The target is 2-amino-4-hydroxy-6-hydroxymethyldihydropteridine pyrophosphokinase from Candidatus Hydrogenedentes, possibly just one domain of it.

Target sequence: MERCLVGVGSNIDPEENIAEGLLLLGRRVRIVAVSPFYVTAPIGRPEQPDYLNGVVVVEHGDGPAALRDEILRPVEAARGRERTADAYAARTLDLDVLLYGDRACPGAGMVLPDPHLWERPFLAAAALELDPDLAVPGTGRLLRGLADPDAVAACRRADAFSERIREMVER

Starting design, a 75-residue minibinder: MSLKEYIKENAEIFATMWAYDQREGGEEAKEKARRYLAVFGMSEEEFEAFYKVFAKYKDDPEFQRIMEEYVKKNQ

Folding the sequences together gives this model.
Amino acid sequence: MERCLVGVGSNIDPEENIAEGLLLLGRRVRIVAVSPFYVTAPIGRPEQPDYLNGVVVVEHGDGPAALRDEILRPVEAARGRERTADAYAARTLDLDVLLYGDRACPGAGMVLPDPHLWERPFLAAAALELDPDLAVPGTGRLLRGLADPDAVAACRRADAFSERIREMVER
Amino acid sequence: MSLKEYIKENAEIFATMWAYDQREGGEEAKEKARRYLAVFGMSEEEFEAFYKVFAKYKDDPEFQRIMEEYVKKNQ
């Protein structure tokens, strides 16, 4: 069993879709931890609602492709995610593999560690809440040394929602 | 060292470039691969040297077979 970091996002009914998505996910894998969630603007479509974004730590053992294809994608589909050609379409639920144990190895369709972990301040902020000393596999570096500290500090937490999600997952 | 051996010895680097090329293509894929590999300690000079080989051979069937084998092994 490996510890895996999974990005979680939504901008369509995000509180409901994230909560229900994490309940479905928890039926398939053990959720070890859930981060606070952050309010972020949608990329390329300013007229769309803001996102809620966070991360979860799950246990999984069958490799990153299996986690994506056999666990995450079915949960996304269960929350009504429709895949379209529009990469900027609003999303009911996004679940992405950011880390898979200590793997530092690319695959078709995935680059692990996923660079969004340090390039998107809200993902770094969320992950650092769970582990301030999080190492980024294969780099010899810590996430806090890769992410922009000012951008991380500027992230907007959704405190009430974050507390509700933490309580739901910890039950 | 043969080209095949060179590609195999550096398969993680070439598979990274290949993954970005399959997603983005062109200059965008190159720049994303550069930024990513820089995080792993690769200098600009080292990147350009590897990328020159990648760009020359990425459509070669033997290169693609080696990349597919590497990716499958690490699924």

Every structure and every outcome here is a computed estimate based on modelled interfaces; nothing has been measured in the laboratory.

The first mutant carries two substitutions, A15→G and Y36→F. The incumbent, meaning the best design so far, is for now the starting design. In it, binder A15 on helix 1 only grazes target P106. Binder Y36 on helix 2 lies against target V111, P113, P115 and W118, and its side chain hydrogen-bonds to the backbone of L112 and P113. The mutant ranks worse, so the incumbent stays. G15 still grazes P106, and F36 still rests on the same four residues, but the hydrogen bonds are gone, since phenylalanine has no hydroxyl. That loss probably hurts, although A15→G came along, and binder V71 also lets go of target G107.

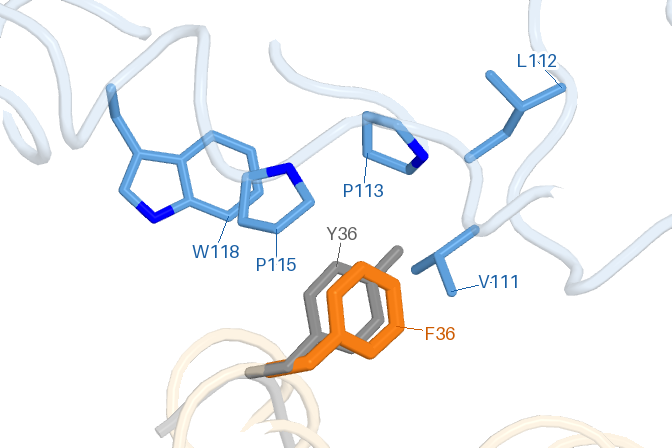
Close-up of Y36→F, with the old side chain in gray, the new one in orange, and target residues V111, L112, P113, P115 and W118 in blue. Dashes in these pictures mark polar contacts in a single prediction; a bond that most other predictions lack is treated as absent in the text.

Next comes Y36→W, on its own. The tyrosine being replaced is the one we just met, packed against V111, P113, P115 and W118 and hydrogen-bonded to the target backbone. This mutant is predicted to bind more weakly than the incumbent, which stays in place. The model can't settle on a position for W36. Tryptophan is aromatic too, but it is larger and lacks tyrosine's hydroxyl, and either difference may matter.

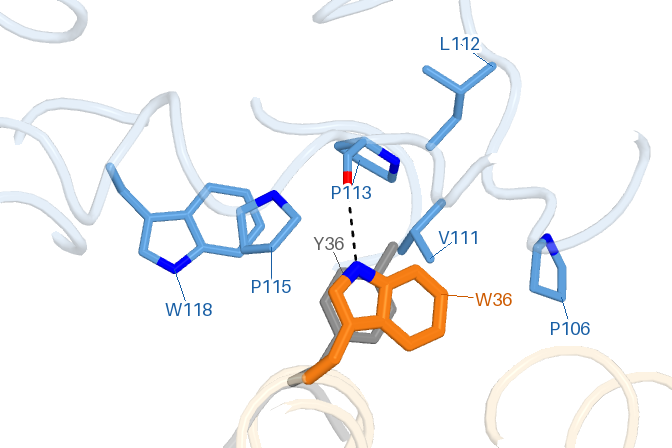
Close-up of Y36→W, with target residues P106, V111, L112, P113, P115 and W118.

Now a pair, R23→Q and V39→F. Binder R23, on helix 1, makes slight contact with target G109 and V111. Binder V39, on helix 2, sits against target W118, T139 and L146. Compared with the incumbent, this mutant ranks far worse, and neither substitution is kept. Neither new side chain can be placed reliably. Phenylalanine is much bulkier than valine, so crowding at position 39 is a plausible cause, but the pair doesn't separate it from the loss of R23's charge.

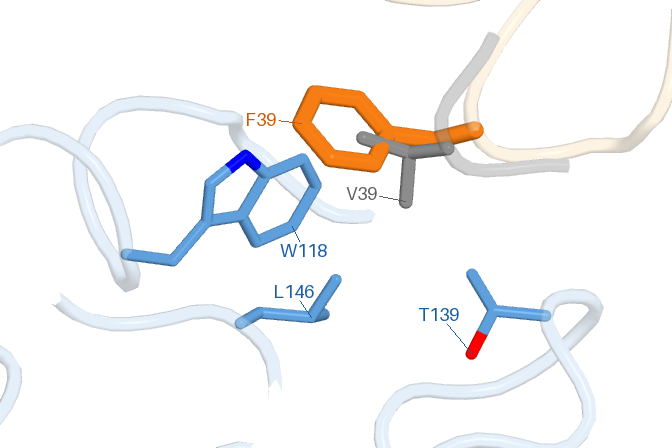
Close-up of V39→F, with target residues W118, T139 and L146.

Another pair follows: Y36→F and Y70→M. Y36 has the contacts already described, and binder Y70, on helix 4, packs against target P106. The mutant is predicted to bind far worse, and the incumbent holds. Both new residues are left without a dependable position in the model. F36 again lacks the hydroxyl, and M70 gives up an aromatic ring; we can't say how much each contributes.

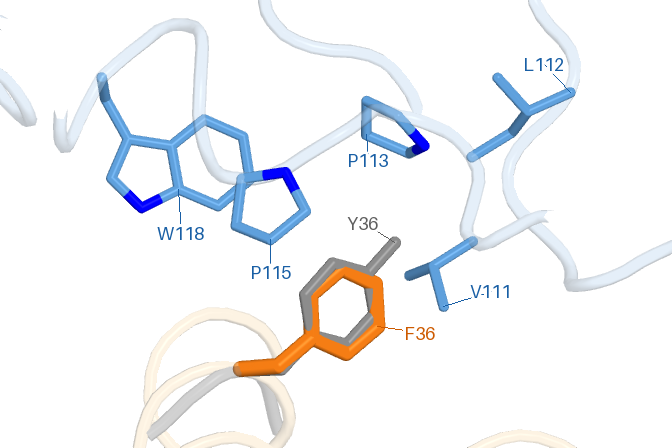
Close-up of Y36→F, in the mutant that also carries Y70→M, with target residues V111, L112, P113, P115 and W118.

The next mutant combines A15→Y with V39→N. A15 is the small residue grazing P106, and V39 is the valine against W118, T139 and L146. Predicted binding is far weaker than the incumbent's, so both substitutions are dropped. The model is unsure where either new side chain goes. Asparagine is polar where valine was not, which probably suits the nonpolar W118 and L146 poorly, though the large tyrosine at 15 could be just as much to blame.

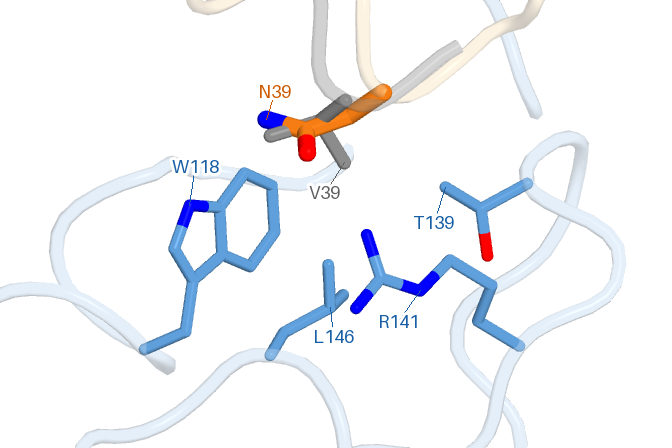
Close-up of V39→N, with target residues W118, T139, R141 and L146.

E12→L and A15→E are neighbors on helix 1. In the incumbent, binder E12 lightly touches target A104 and P106, and A15 touches P106 as before. The mutant ranks worse, and the incumbent remains. Neither L12 nor E15 gets a trustworthy placement. One substitution removes a negative charge and the other adds one a turn of helix away; a charge facing P106 may be unwelcome, but the two effects aren't separated.

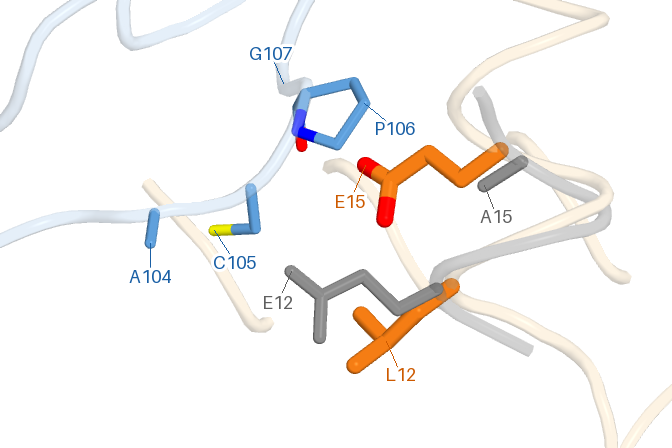
Close-up of E12→L and A15→E, with target residues A104, C105, P106 and G107.

Position 12 changes again in the next mutant, E12→G, together with V39→L. The old residues are the glutamate brushing A104 and P106 and the valine packed on W118, T139 and L146. This combination is predicted to bind worse than the incumbent and goes no further. Both new residues are poorly resolved in the model. Leucine is nonpolar like valine but larger, so the space at 39 may be tight; glycine, having no side chain, may also leave position 12 with little to offer.

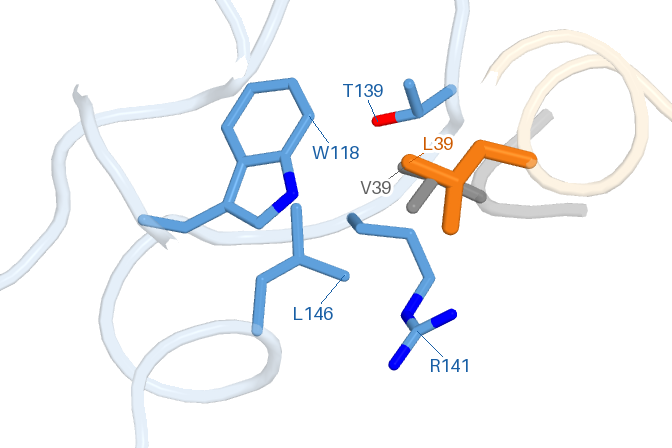
Close-up of V39→L, with target residues W118, T139, R141 and L146.

Q22→V is a single substitution on helix 1, at a binder residue with no lasting contact to the target. It ranks level with the incumbent, which is kept. V22 finds no lasting contact either, which fits the lack of change.

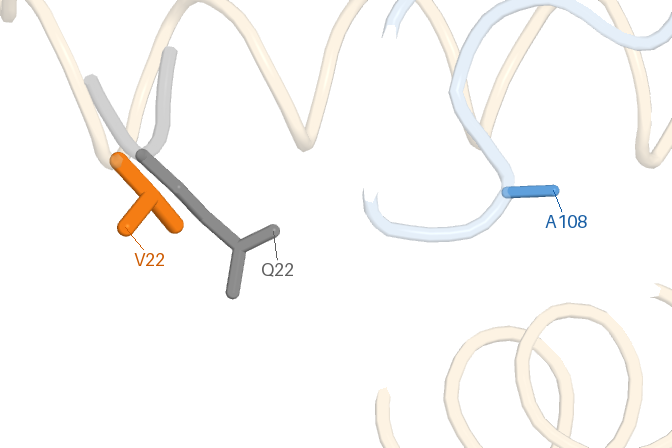
Close-up of Q22→V, with target residue A108.

Here is E12→Y, alone this time. It replaces the glutamate that lightly touches A104 and P106. The mutant comes out about even with the incumbent, so the glutamate stays for now. Yet the contacts do change: Y12 packs on target A104, C105 and P106, as one might expect of a large aromatic side chain. Why that brings no predicted gain, the contacts don't tell us.

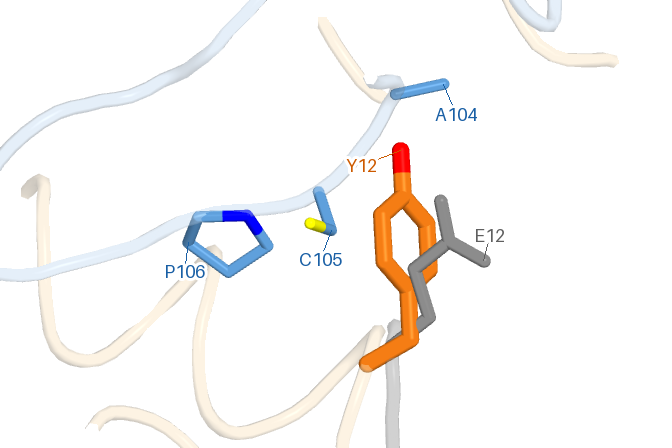
Close-up of E12→Y, with target residues A104, C105 and P106.

A19→M and Y36→M arrive together. Binder A19, on helix 1, slightly touches target G107 and V111, while Y36 has its packing and its hydrogen bonds to L112 and P113. The mutant is predicted to bind more weakly, and the incumbent stands. Neither methionine has a clear position. At 36, methionine offers neither the ring nor the hydroxyl of tyrosine, a likely handicap, but the share due to M19 is unknown.

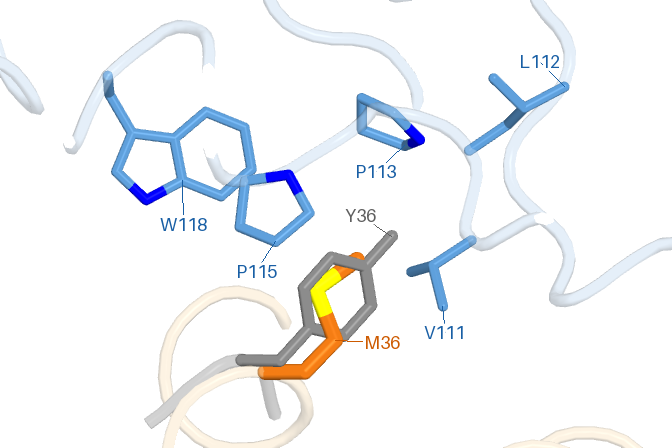
Close-up of Y36→M, with target residues V111, L112, P113, P115 and W118.

Back to position 15 with A15→S by itself, where alanine just grazes P106. There is no real difference in rank, and the incumbent keeps its alanine. S15 grazes P106 in the same way. Serine is nearly as small as alanine, which probably explains why so little happens.

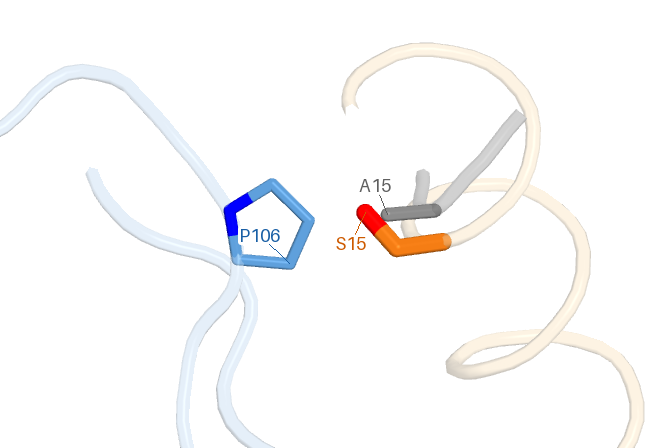
Close-up of A15→S, with target residue P106.

Q75→A changes the binder's last residue, in a loop. Q75 makes glancing contact with target G63, P64, A65 and R103. This mutant ranks better than the incumbent and replaces it, so A75 is carried forward. The new alanine's backbone now hydrogen-bonds with the backbone of target A65. A smaller residue may let the chain end come closer, though that is only an inference.

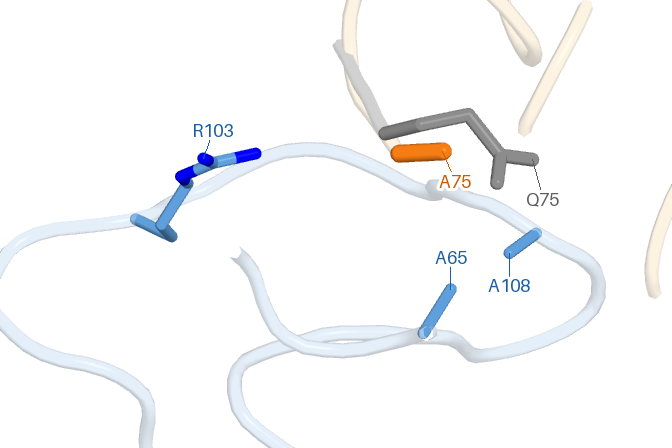
Close-up of Q75→A, with target residues A65, R103 and A108.

On that new background comes L3→R, near the start of helix 1. L3 has no steady contact with the target. The mutant is predicted to bind far worse, and the incumbent, with A75, stays. R3 doesn't reach the target either, so the interface contacts offer no explanation. Swapping a nonpolar residue for a charged one might disturb the binder itself, but nothing here shows it.

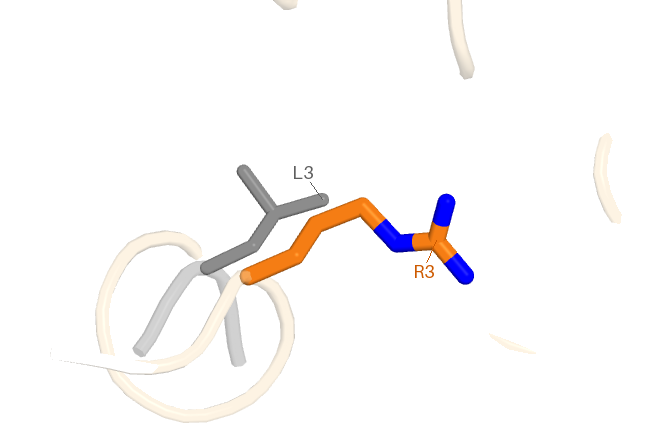
Close-up of L3→R, with no target residue close enough to be drawn.

A19→R is next, also alone. In the current incumbent, A19 barely meets target V111. The mutant ranks far worse, and A19 is retained. Surprisingly, R19 gains contacts: its side chain hydrogen-bonds to the backbone of target G109 and packs on V111. But V71 loses G107, and a long, charged side chain in mostly nonpolar surroundings may cost more than it earns.

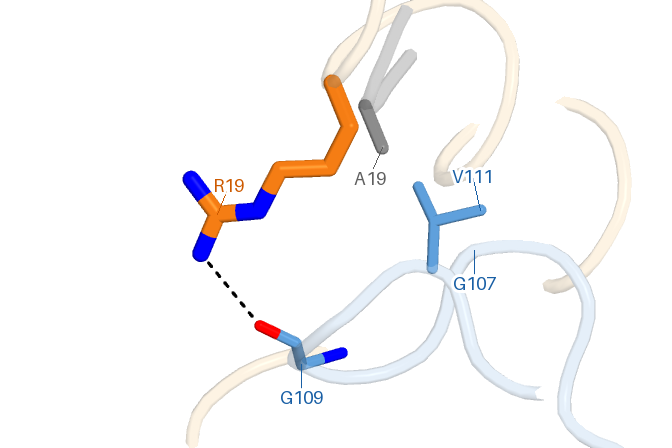
Close-up of A19→R, with target residues G107, G109 and V111.

Position 12 returns with E12→F. In this incumbent, E12 leans on target C105. The mutant is predicted to bind more tightly and becomes the incumbent, now carrying F12 and A75. F12 packs on A104 and P106, and a nonpolar ring probably suits them better than a negative charge. The backbone hydrogen bond between A75 and A65 disappears in this model, so that bond can't be essential to the better rank.

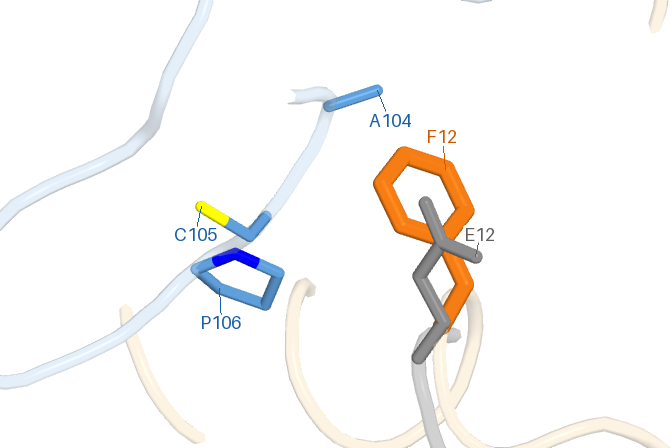
Close-up of E12→F, with target residues A104, C105 and P106.

Two aromatic residues go at once in Y20→I with F40→A. Binder Y20, on helix 1, packs on target V111; binder F40, on helix 2, packs on P113, G138 and T139. Predicted binding is far worse, and the incumbent is unchanged. Neither I20 nor A40 is placed with any certainty. Alanine is far smaller than phenylalanine and probably fills much less of that site, but Y20→I may share the blame.

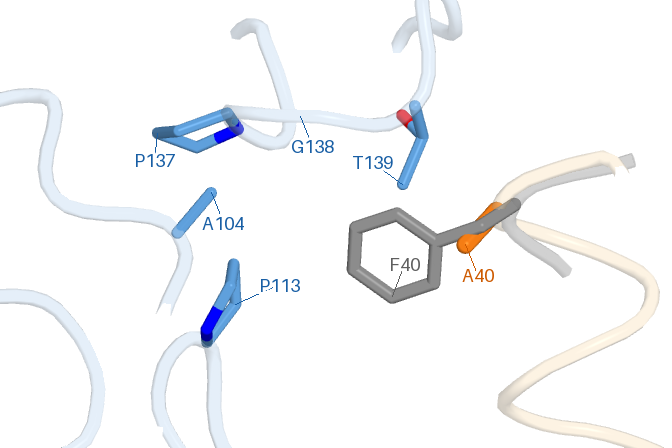
Close-up of F40→A, with target residues A104, P113, P137, G138 and T139.

A19→I and E24→Y are both on helix 1. A19 slightly touches target P106 and V111, and E24 has no steady contact. This mutant ranks better than the incumbent, and both substitutions are kept. I19 packs on P106, G109 and V111, as a larger nonpolar side chain plausibly would. Y24 still has no steady contact, so I19 looks the likelier source of the gain, though the two weren't tested apart. The bond between A75 and A65 returns, while F12 drops A104.

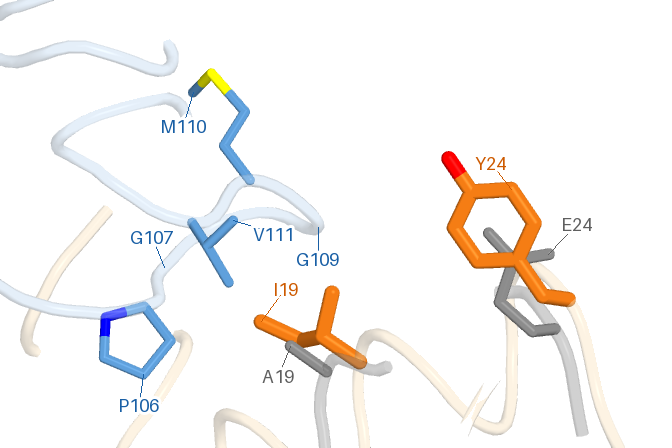
Close-up of A19→I and E24→Y, with target residues P106, G107, G109, M110 and V111.

That last mutant is the overall best, predicted to bind far better than the starting design. It differs from it by E12→F, A19→I, E24→Y and Q75→A.

Final design: MSLKEYIKENAFIFATMWIYDQRYGGEEAKEKARRYLAVFGMSEEEFEAFYKVFAKYKDDPEFQRIMEEYVKKNA

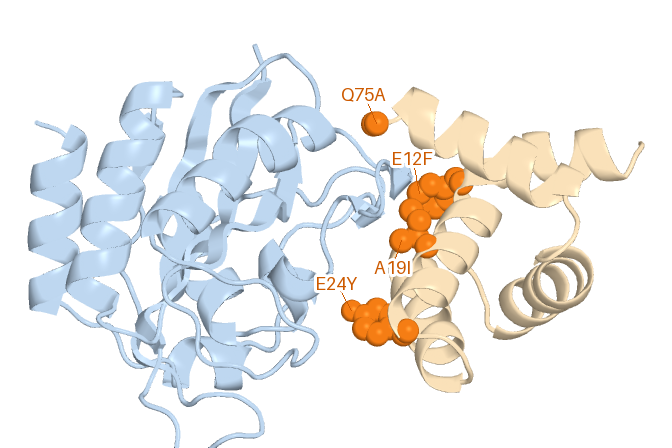
The whole final complex, with the target in pale blue, the binder in pale orange, and the side chains that differ from the start as orange spheres.

So what does this target want from a binder? The predictions favor a largely nonpolar face with a few well-placed polar contacts. On helix 2, keep Y36: tryptophan alone ranked worse, and phenylalanine and methionine did no better in company. Keep V39 as well, since phenylalanine, leucine and asparagine all appeared in losing pairs. F40 covers P113, G138 and T139, and R35, never varied, forms a salt bridge with target E119.

On helix 1, position 12 favors phenylalanine, with tyrosine merely matching glutamate on the earlier background. Position 15 seems to want something small: serine was neutral, while glycine, tyrosine and glutamate lost only in pairs. Position 19 favors a nonpolar isoleucine, with some doubt because of E24→Y, and arginine there is best avoided. Y20 on helix 1 and Y70, V71 and N74 on helix 4 complete the contact surface, and alanine is preferred at 75. Finally, leave L3 nonpolar, even though it never touches the target.